Scientist: The target is the group II intron maturase-specific domain-containing protein from Actinomycetes.

Target sequence: MDFLGFHHRWVRGNTPRSRHLCFLARWPSRQATQHARDRVREITDRRRLLVPVEDVVQDVNRFLRGWSGYFRYGNSARHFNKINHYALDRIARFVAKRHKRGRGYGLKVVAYQSPNRLGLINLNGTIVAPRPNRPWRPGH

Starting binder sequence: MSLEEYEELDEEELIDEMFPELTQAQLAMIVYEFRAKEEGGDPKVVKAVKDAFNSIDETLNVLYPD

All structures and binding effects here come from computational prediction, not from laboratory measurement.

Is predicted binding preserved, improved or reduced following M1Y, D16Q and D66W?

Colleague: Greatly reduced, and the variant cannot be placed reliably on the target. In the parent, the best design so far, binder Met1 only grazes target Arg78, but Asp16 forms a salt bridge with target Arg37, and Asp66 with target Arg90 and Lys97. Removing acids that face a basic surface is a plausible cause, though the three mutations cannot be separated.

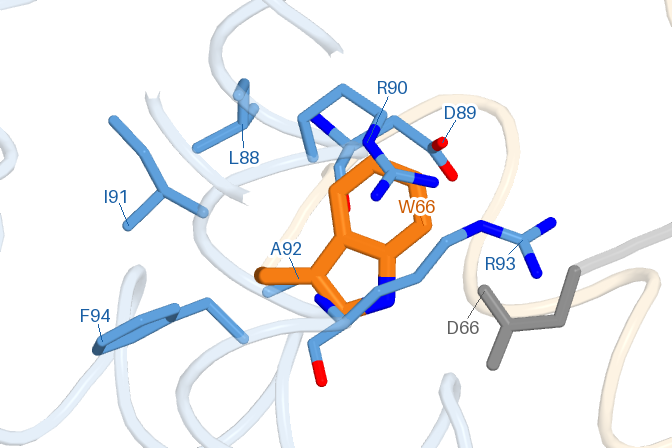
D66W is laid onto the parent's pose near target Asp89, Arg90 and Arg93, with the old side chain gray, the new one orange and target residues blue. These views use one predicted model apiece and draw its polar contacts as dashes; the text follows the consensus of the predictions, so the two can differ.

Scientist: Compared with the parent, does the version with I30L, E33D and D57E have better predicted binding?

Colleague: No, it declines. Binder Leu30 still touches target Leu107 and Lys108 but loses Tyr112. The shorter Asp33 gives up the salt bridge to target Lys108, and the longer Glu57 the one to target Arg103. These mutations preserve chemical character, so shape and reach probably matter here.

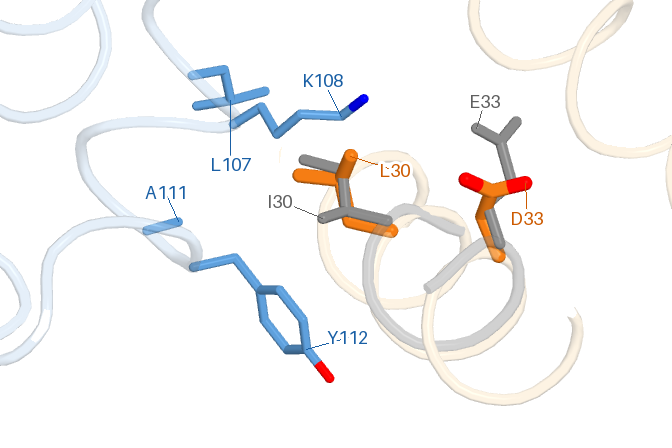
I30L and E33D are shown with target Leu107, Lys108, Ala111 and Tyr112.

Scientist: Is modelled binding diminished in the variant with E17D, F19Y and E33W?

Colleague: Yes, sharply. On the binder's second helix, Asp17 keeps the salt bridges to target Arg78 and Lys82. Tyr19 gains a hydrogen bond to target Asp89 but loses phenylalanine's contact with His85 and Tyr86. Trp33 merely rests against target Lys108, whose charge glutamate had matched. Either loss could contribute.

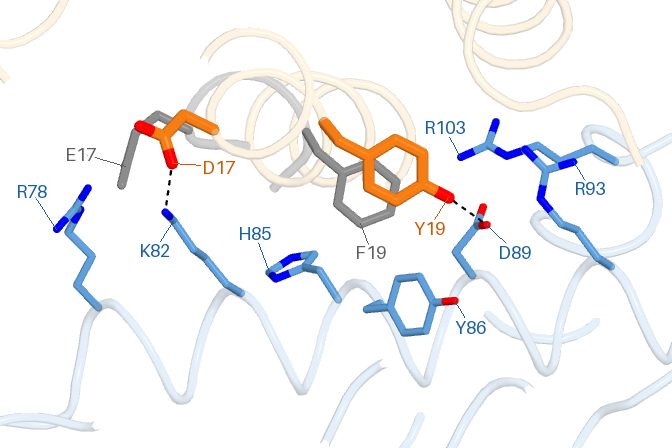
F19Y and E17D are shown with target Arg78, Lys82, His85, Tyr86 and Asp89.

Scientist: Would T23V be expected to disrupt binding?

Colleague: No, it enhances predicted binding, and this variant becomes the parent. Binder Thr23, in the second helix, lies against target His85 and hydrogen-bonds to Arg103. Valine replaces the hydroxyl with a methyl, losing that bond while staying against His85. A nonpolar group may suit this spot better. The binder's far end also gains contacts, including a backbone hydrogen bond between Leu60 and target Arg93.

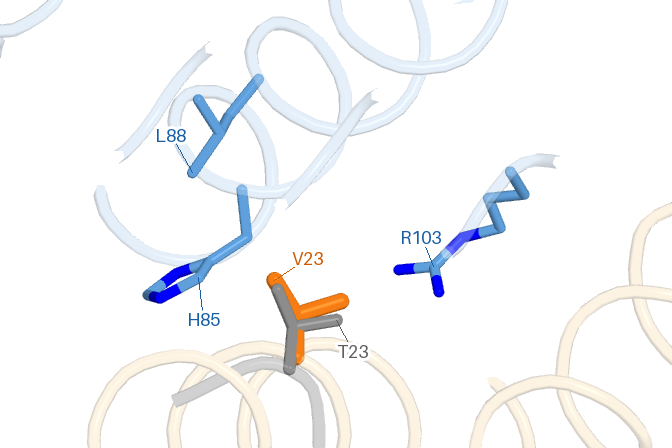
T23V is shown with target His85, Leu88 and Arg103.

Scientist: Assess whether the P20W variant is expected to gain or lose affinity.

Colleague: It is predicted to lose affinity. Binder Pro20 sits against target Lys82 and His85. Tryptophan keeps both and reaches Arg78, but the neighbouring binder Phe19 loses touch with His85. The large ring may disturb the local fit more than its extra contact repays.

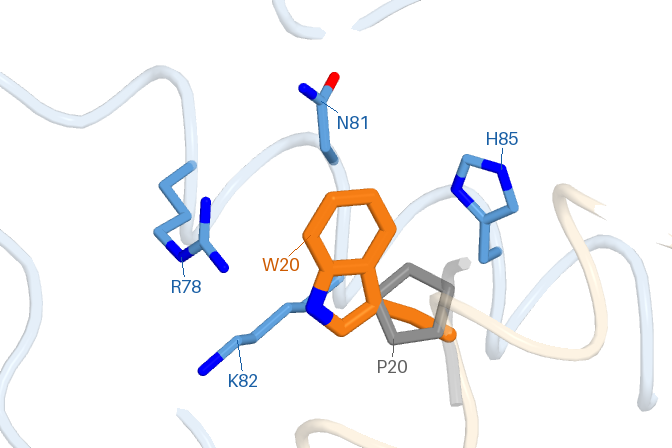
P20W is shown with target Arg78, Asn81, Lys82 and His85.

Scientist: Does F19H preserve, improve or reduce predicted binding?

Colleague: It improves it, so His19 is carried forward. Like phenylalanine, the binder's histidine nestles against target His85, Tyr86 and Asp89, and it adds a hydrogen bond to Asp89. A compact ring with a polar nitrogen seems well suited to a patch that is both aromatic and acidic.

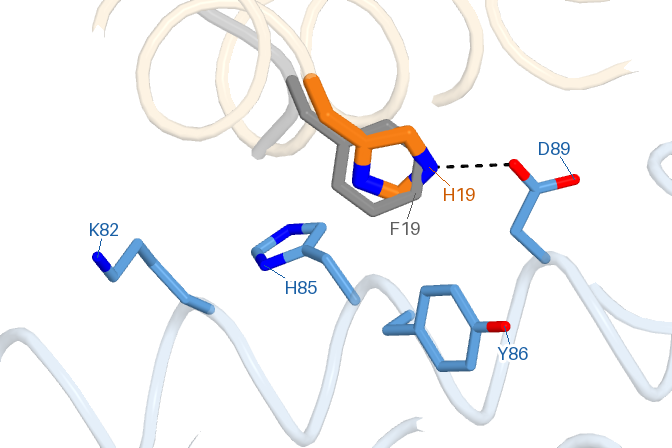
F19H is shown with target Lys82, His85, Tyr86 and Asp89.

Scientist: Against this parent, does the L60V version have better computed binding?

Colleague: No, it is about on a par, and the parent stays. In the binder's third helix, valine leans on target Arg103 as leucine does. The backbone hydrogen bond to target Arg93 goes, as does binder His19's contact with target His85, while binder Asp66 gains a backbone bond to target Arg41. The smaller hydrophobic side chain appears sufficient.

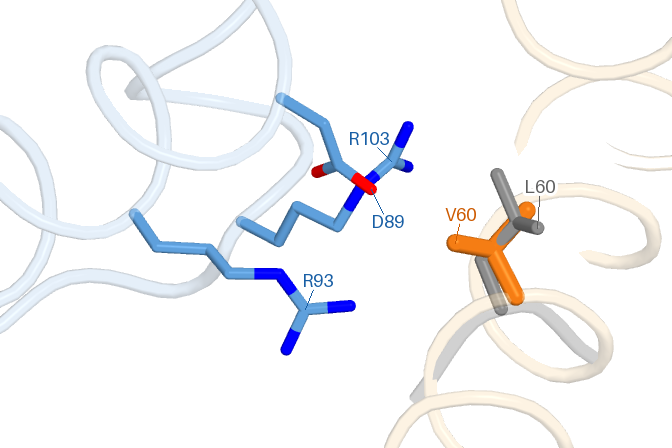
L60V is shown with target Asp89, Arg93 and Arg103.

Scientist: Is predicted binding diminished with P20F, F34E and L60V together?

Colleague: Yes, it is diminished. Binder Phe20 adds target Asn81 to proline's contacts, while His19 slips away from target His85. Glu34 still touches target Tyr112, but offers it an acid in place of an aromatic ring. Since L60V alone is roughly neutral, suspicion falls on the other two mutations.

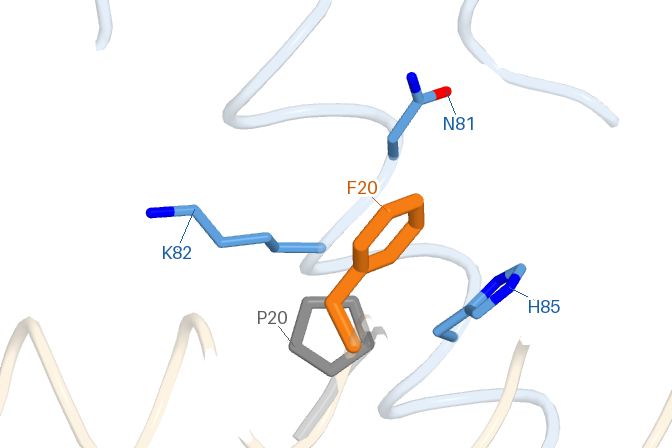
P20F is shown with target Asn81, Lys82 and His85.

Scientist: Would M1I, P20K and F34S disrupt binding in the model?

Colleague: Yes, modelled binding is weakened. Binder residue 1 hardly meets target Arg78 either way. Lys20 reaches target Asn81 but puts a positive charge beside Lys82, and binder His19 again loses target His85. Ser34 hydrogen-bonds to target Tyr112, yet offers much less surface than phenylalanine. No single mutation can be blamed.

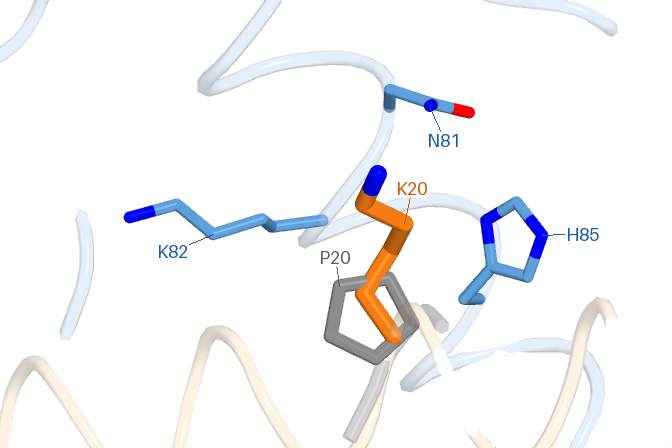
P20K is shown with target Asn81, Lys82 and His85.

Scientist: Is a variant with I30E, L60I and D66G predicted to gain or lose affinity?

Colleague: It is expected to lose it. Binder Ile30 fits among target Leu107, Lys108, Ala111 and Tyr112, whereas glutamate lets go of the nonpolar Leu107 and Ala111. Ile60 stays against target Arg103 but loses the backbone bond to Arg93. Gly66 has only backbone hydrogen bonds to target Arg90 and Lys97, in place of salt bridges. Lost hydrophobic contact and lost charge pairing may both count.

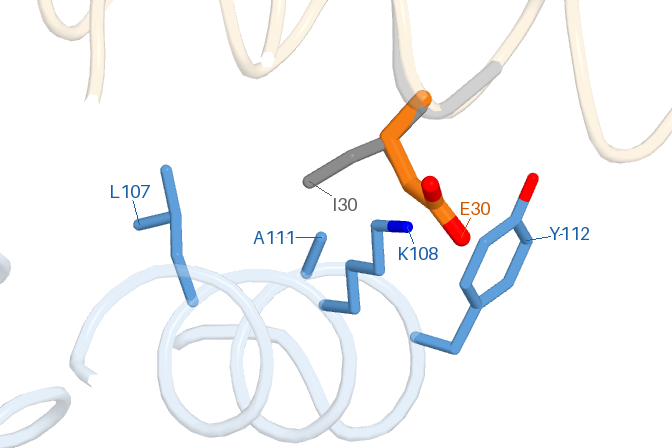
I30E is shown with target Leu107, Lys108, Ala111 and Tyr112.

Scientist: Following Q24H, is predicted binding preserved, improved or reduced?

Colleague: Reduced. Binder Gln24, in the second helix, hydrogen-bonds to target His85, while histidine only brushes it. The flexible amide can probably reach a bonding geometry that the ring cannot.

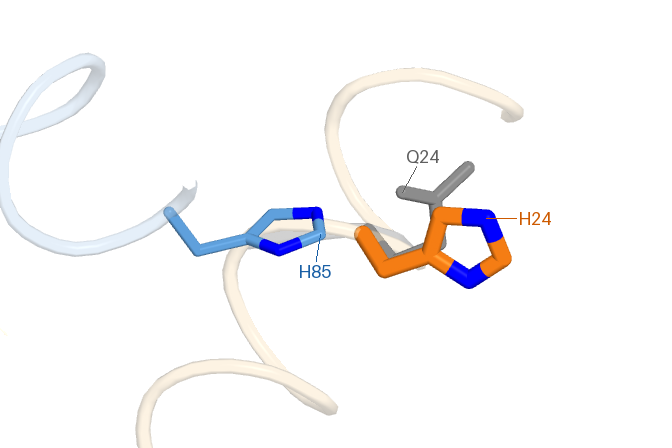
Q24H is shown with target His85.

Scientist: Does the version with D16E, F53Y and L60V improve on the parent's predicted binding?

Colleague: Yes, it improves, and all three mutations enter the new parent. The longer binder Glu16 keeps the salt bridge to target Arg37 and also reaches Arg30, which binder Asp10 and Glu13 release. In the third helix, Tyr53 keeps phenylalanine's contact with target Gly104 and Lys108 and adds a hydrogen bond to the Gly104 backbone. Val60 stays against target Arg103. L60V alone changes little, so the gain probably comes from one or both of the others.

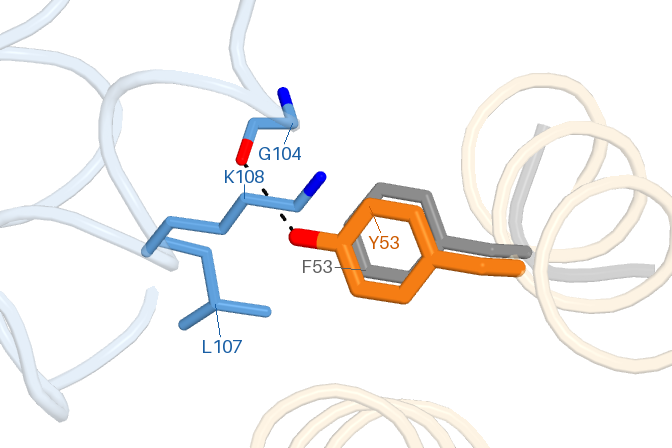
F53Y is shown with target Gly104, Leu107 and Lys108.

Scientist: Is computed binding diminished in the variant with H19Y, Q26Y and V60D?

Colleague: Yes, severely, and no trustworthy arrangement of the complex emerges, so the new contacts are unknown. In the parent, binder His19 bonds to target Asp89, Gln26 bonds to target Arg103 and touches Leu107, and Val60 leans on Arg103. Larger rings at 19 and 26, or a charge at the hydrophobic position 60, could each upset that fit.

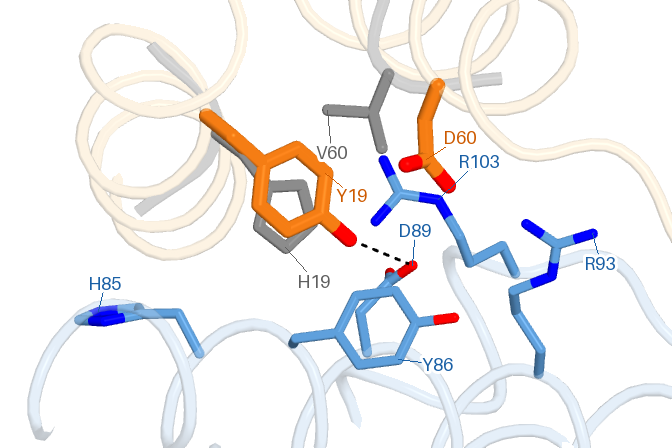
H19Y and V60D are shown with target His85, Tyr86, Asp89, Arg93 and Arg103.

Scientist: Would H19N be expected to disrupt binding?

Colleague: Yes, predicted binding is badly disrupted. Binder Asn19 only skims target His85, Tyr86 and Asp89, and the hydrogen bond to Asp89 is gone. Polarity alone is apparently not enough, and the ring seems necessary to fill this space.

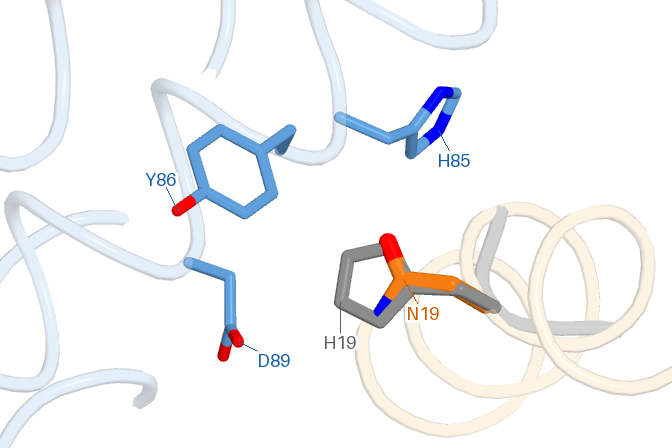
H19N is shown with target His85, Tyr86 and Asp89.

Scientist: Assess whether P20E, Q24A and D66E together raise or lower the predicted affinity.

Colleague: They are predicted to lower it. Binder Glu20 gains contact with target Asn81 and a hydrogen bond to His85, but Ala24 cannot make glutamine's bond to that same histidine. At the binder's tail, Glu66 pairs with target Arg46 instead of Arg90 and Lys97. The loss at 24 echoes Q24H, though its share here is uncertain.

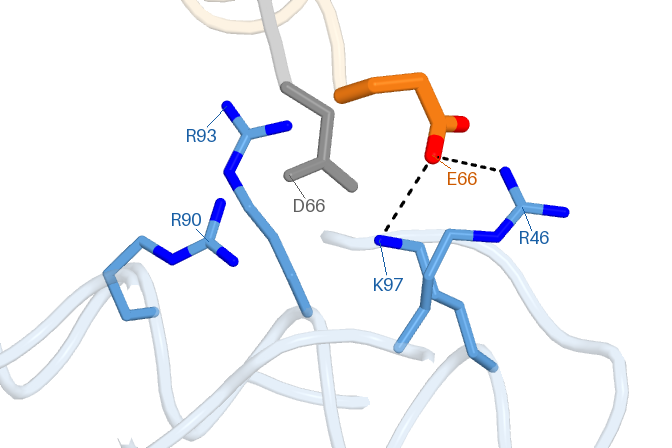
D66E is shown with target Arg46, Arg90, Arg93 and Lys97.

Scientist: With E16K, E17L and P65R, is modelled binding preserved, improved or reduced?

Colleague: Greatly reduced. Binder Lys16 hydrogen-bonds to target Gln34, but forfeits the salt bridges to Arg30 and Arg37 and brings a like charge close to Arg37. Leu17 loses the salt bridge to target Lys82. Residue 65 has little contact with target Arg93 as either proline or arginine. Making the binder more positive against this basic face is the likely problem.

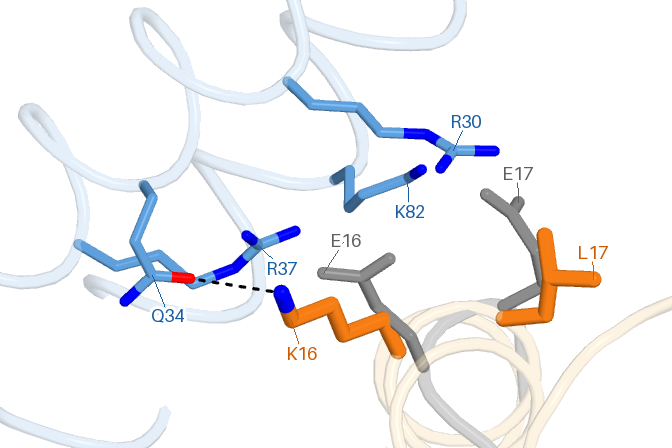
E16K and E17L are shown with target Arg30, Gln34, Arg37 and Lys82.

Scientist: Compared with the parent, does the version with Q26L, L27I and D57L have better predicted binding?

Colleague: No, it falls steeply, and the binder's placement becomes unreliable. In the parent, binder Gln26 and Asp57 hold target Arg103 through a hydrogen bond and a salt bridge, neither of which a leucine side chain can supply. Binder Leu27 lies against target Leu88 and Leu107, where isoleucine's different branching might fit poorly. These explanations rest on the parent's structure alone.

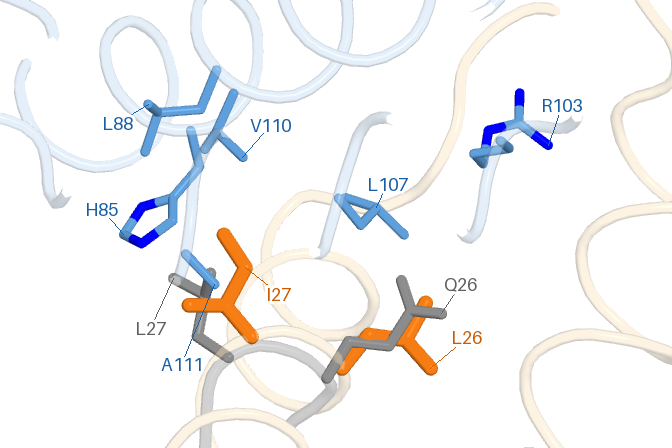
L27I and Q26L are shown with target His85, Leu88, Arg103 and Leu107.

Scientist: Which design is best overall?

Colleague: The parent from the step that introduces D16E, F53Y and L60V, which also carries T23V and F19H. It is predicted to bind far better than the start, with a confidently modelled interface.

Final binder sequence: MSLEEYEELDEEELIEEMHPELVQAQLAMIVYEFRAKEEGGDPKVVKAVKDAYNSIDETVNVLYPD

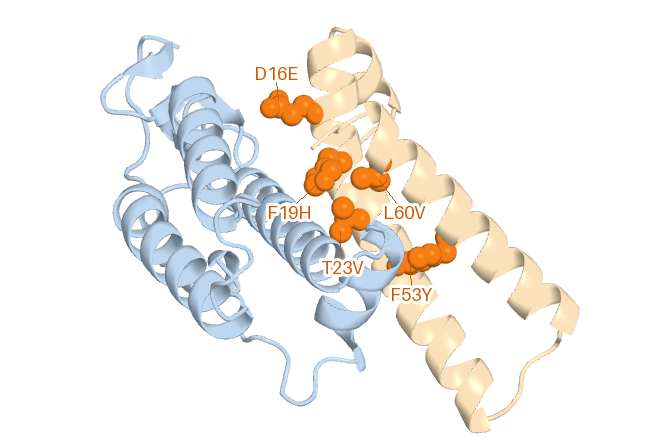
The final complex is shown with the target pale blue, the binder pale orange and the side chains that differ from the start as orange spheres.

Scientist: What does this target want from a binder?

Colleague: The predictions favor a close-fitting second helix, with acids at the edges of the interface. Single mutations give the clearest evidence: histidine at binder position 19 for target His85, Tyr86 and Asp89, and proline at 20, valine at 23 and glutamine at 24 around target His85.

Combined mutations support the rest less directly. Hydrophobic binder residues Leu27, Ile30 and Phe34 cover target Leu88, Leu107 and Tyr112. Binder Gln26, Asp57 and a valine or leucine at 60 surround target Arg103, and Tyr53 bonds to the target's Gly104 backbone. Among the binder's other acids, Glu16 pairs with target Arg30 and Arg37, Glu17 with Lys82, Glu33 with Lys108, and Asp66 with Arg90 and Lys97.

The predictions argue against removing or reversing those charges, putting bulk at 20, losing the ring at 19, or placing acids at the hydrophobic positions. Even conservative swaps can cost a contact, and an added contact does not by itself mean better predicted binding.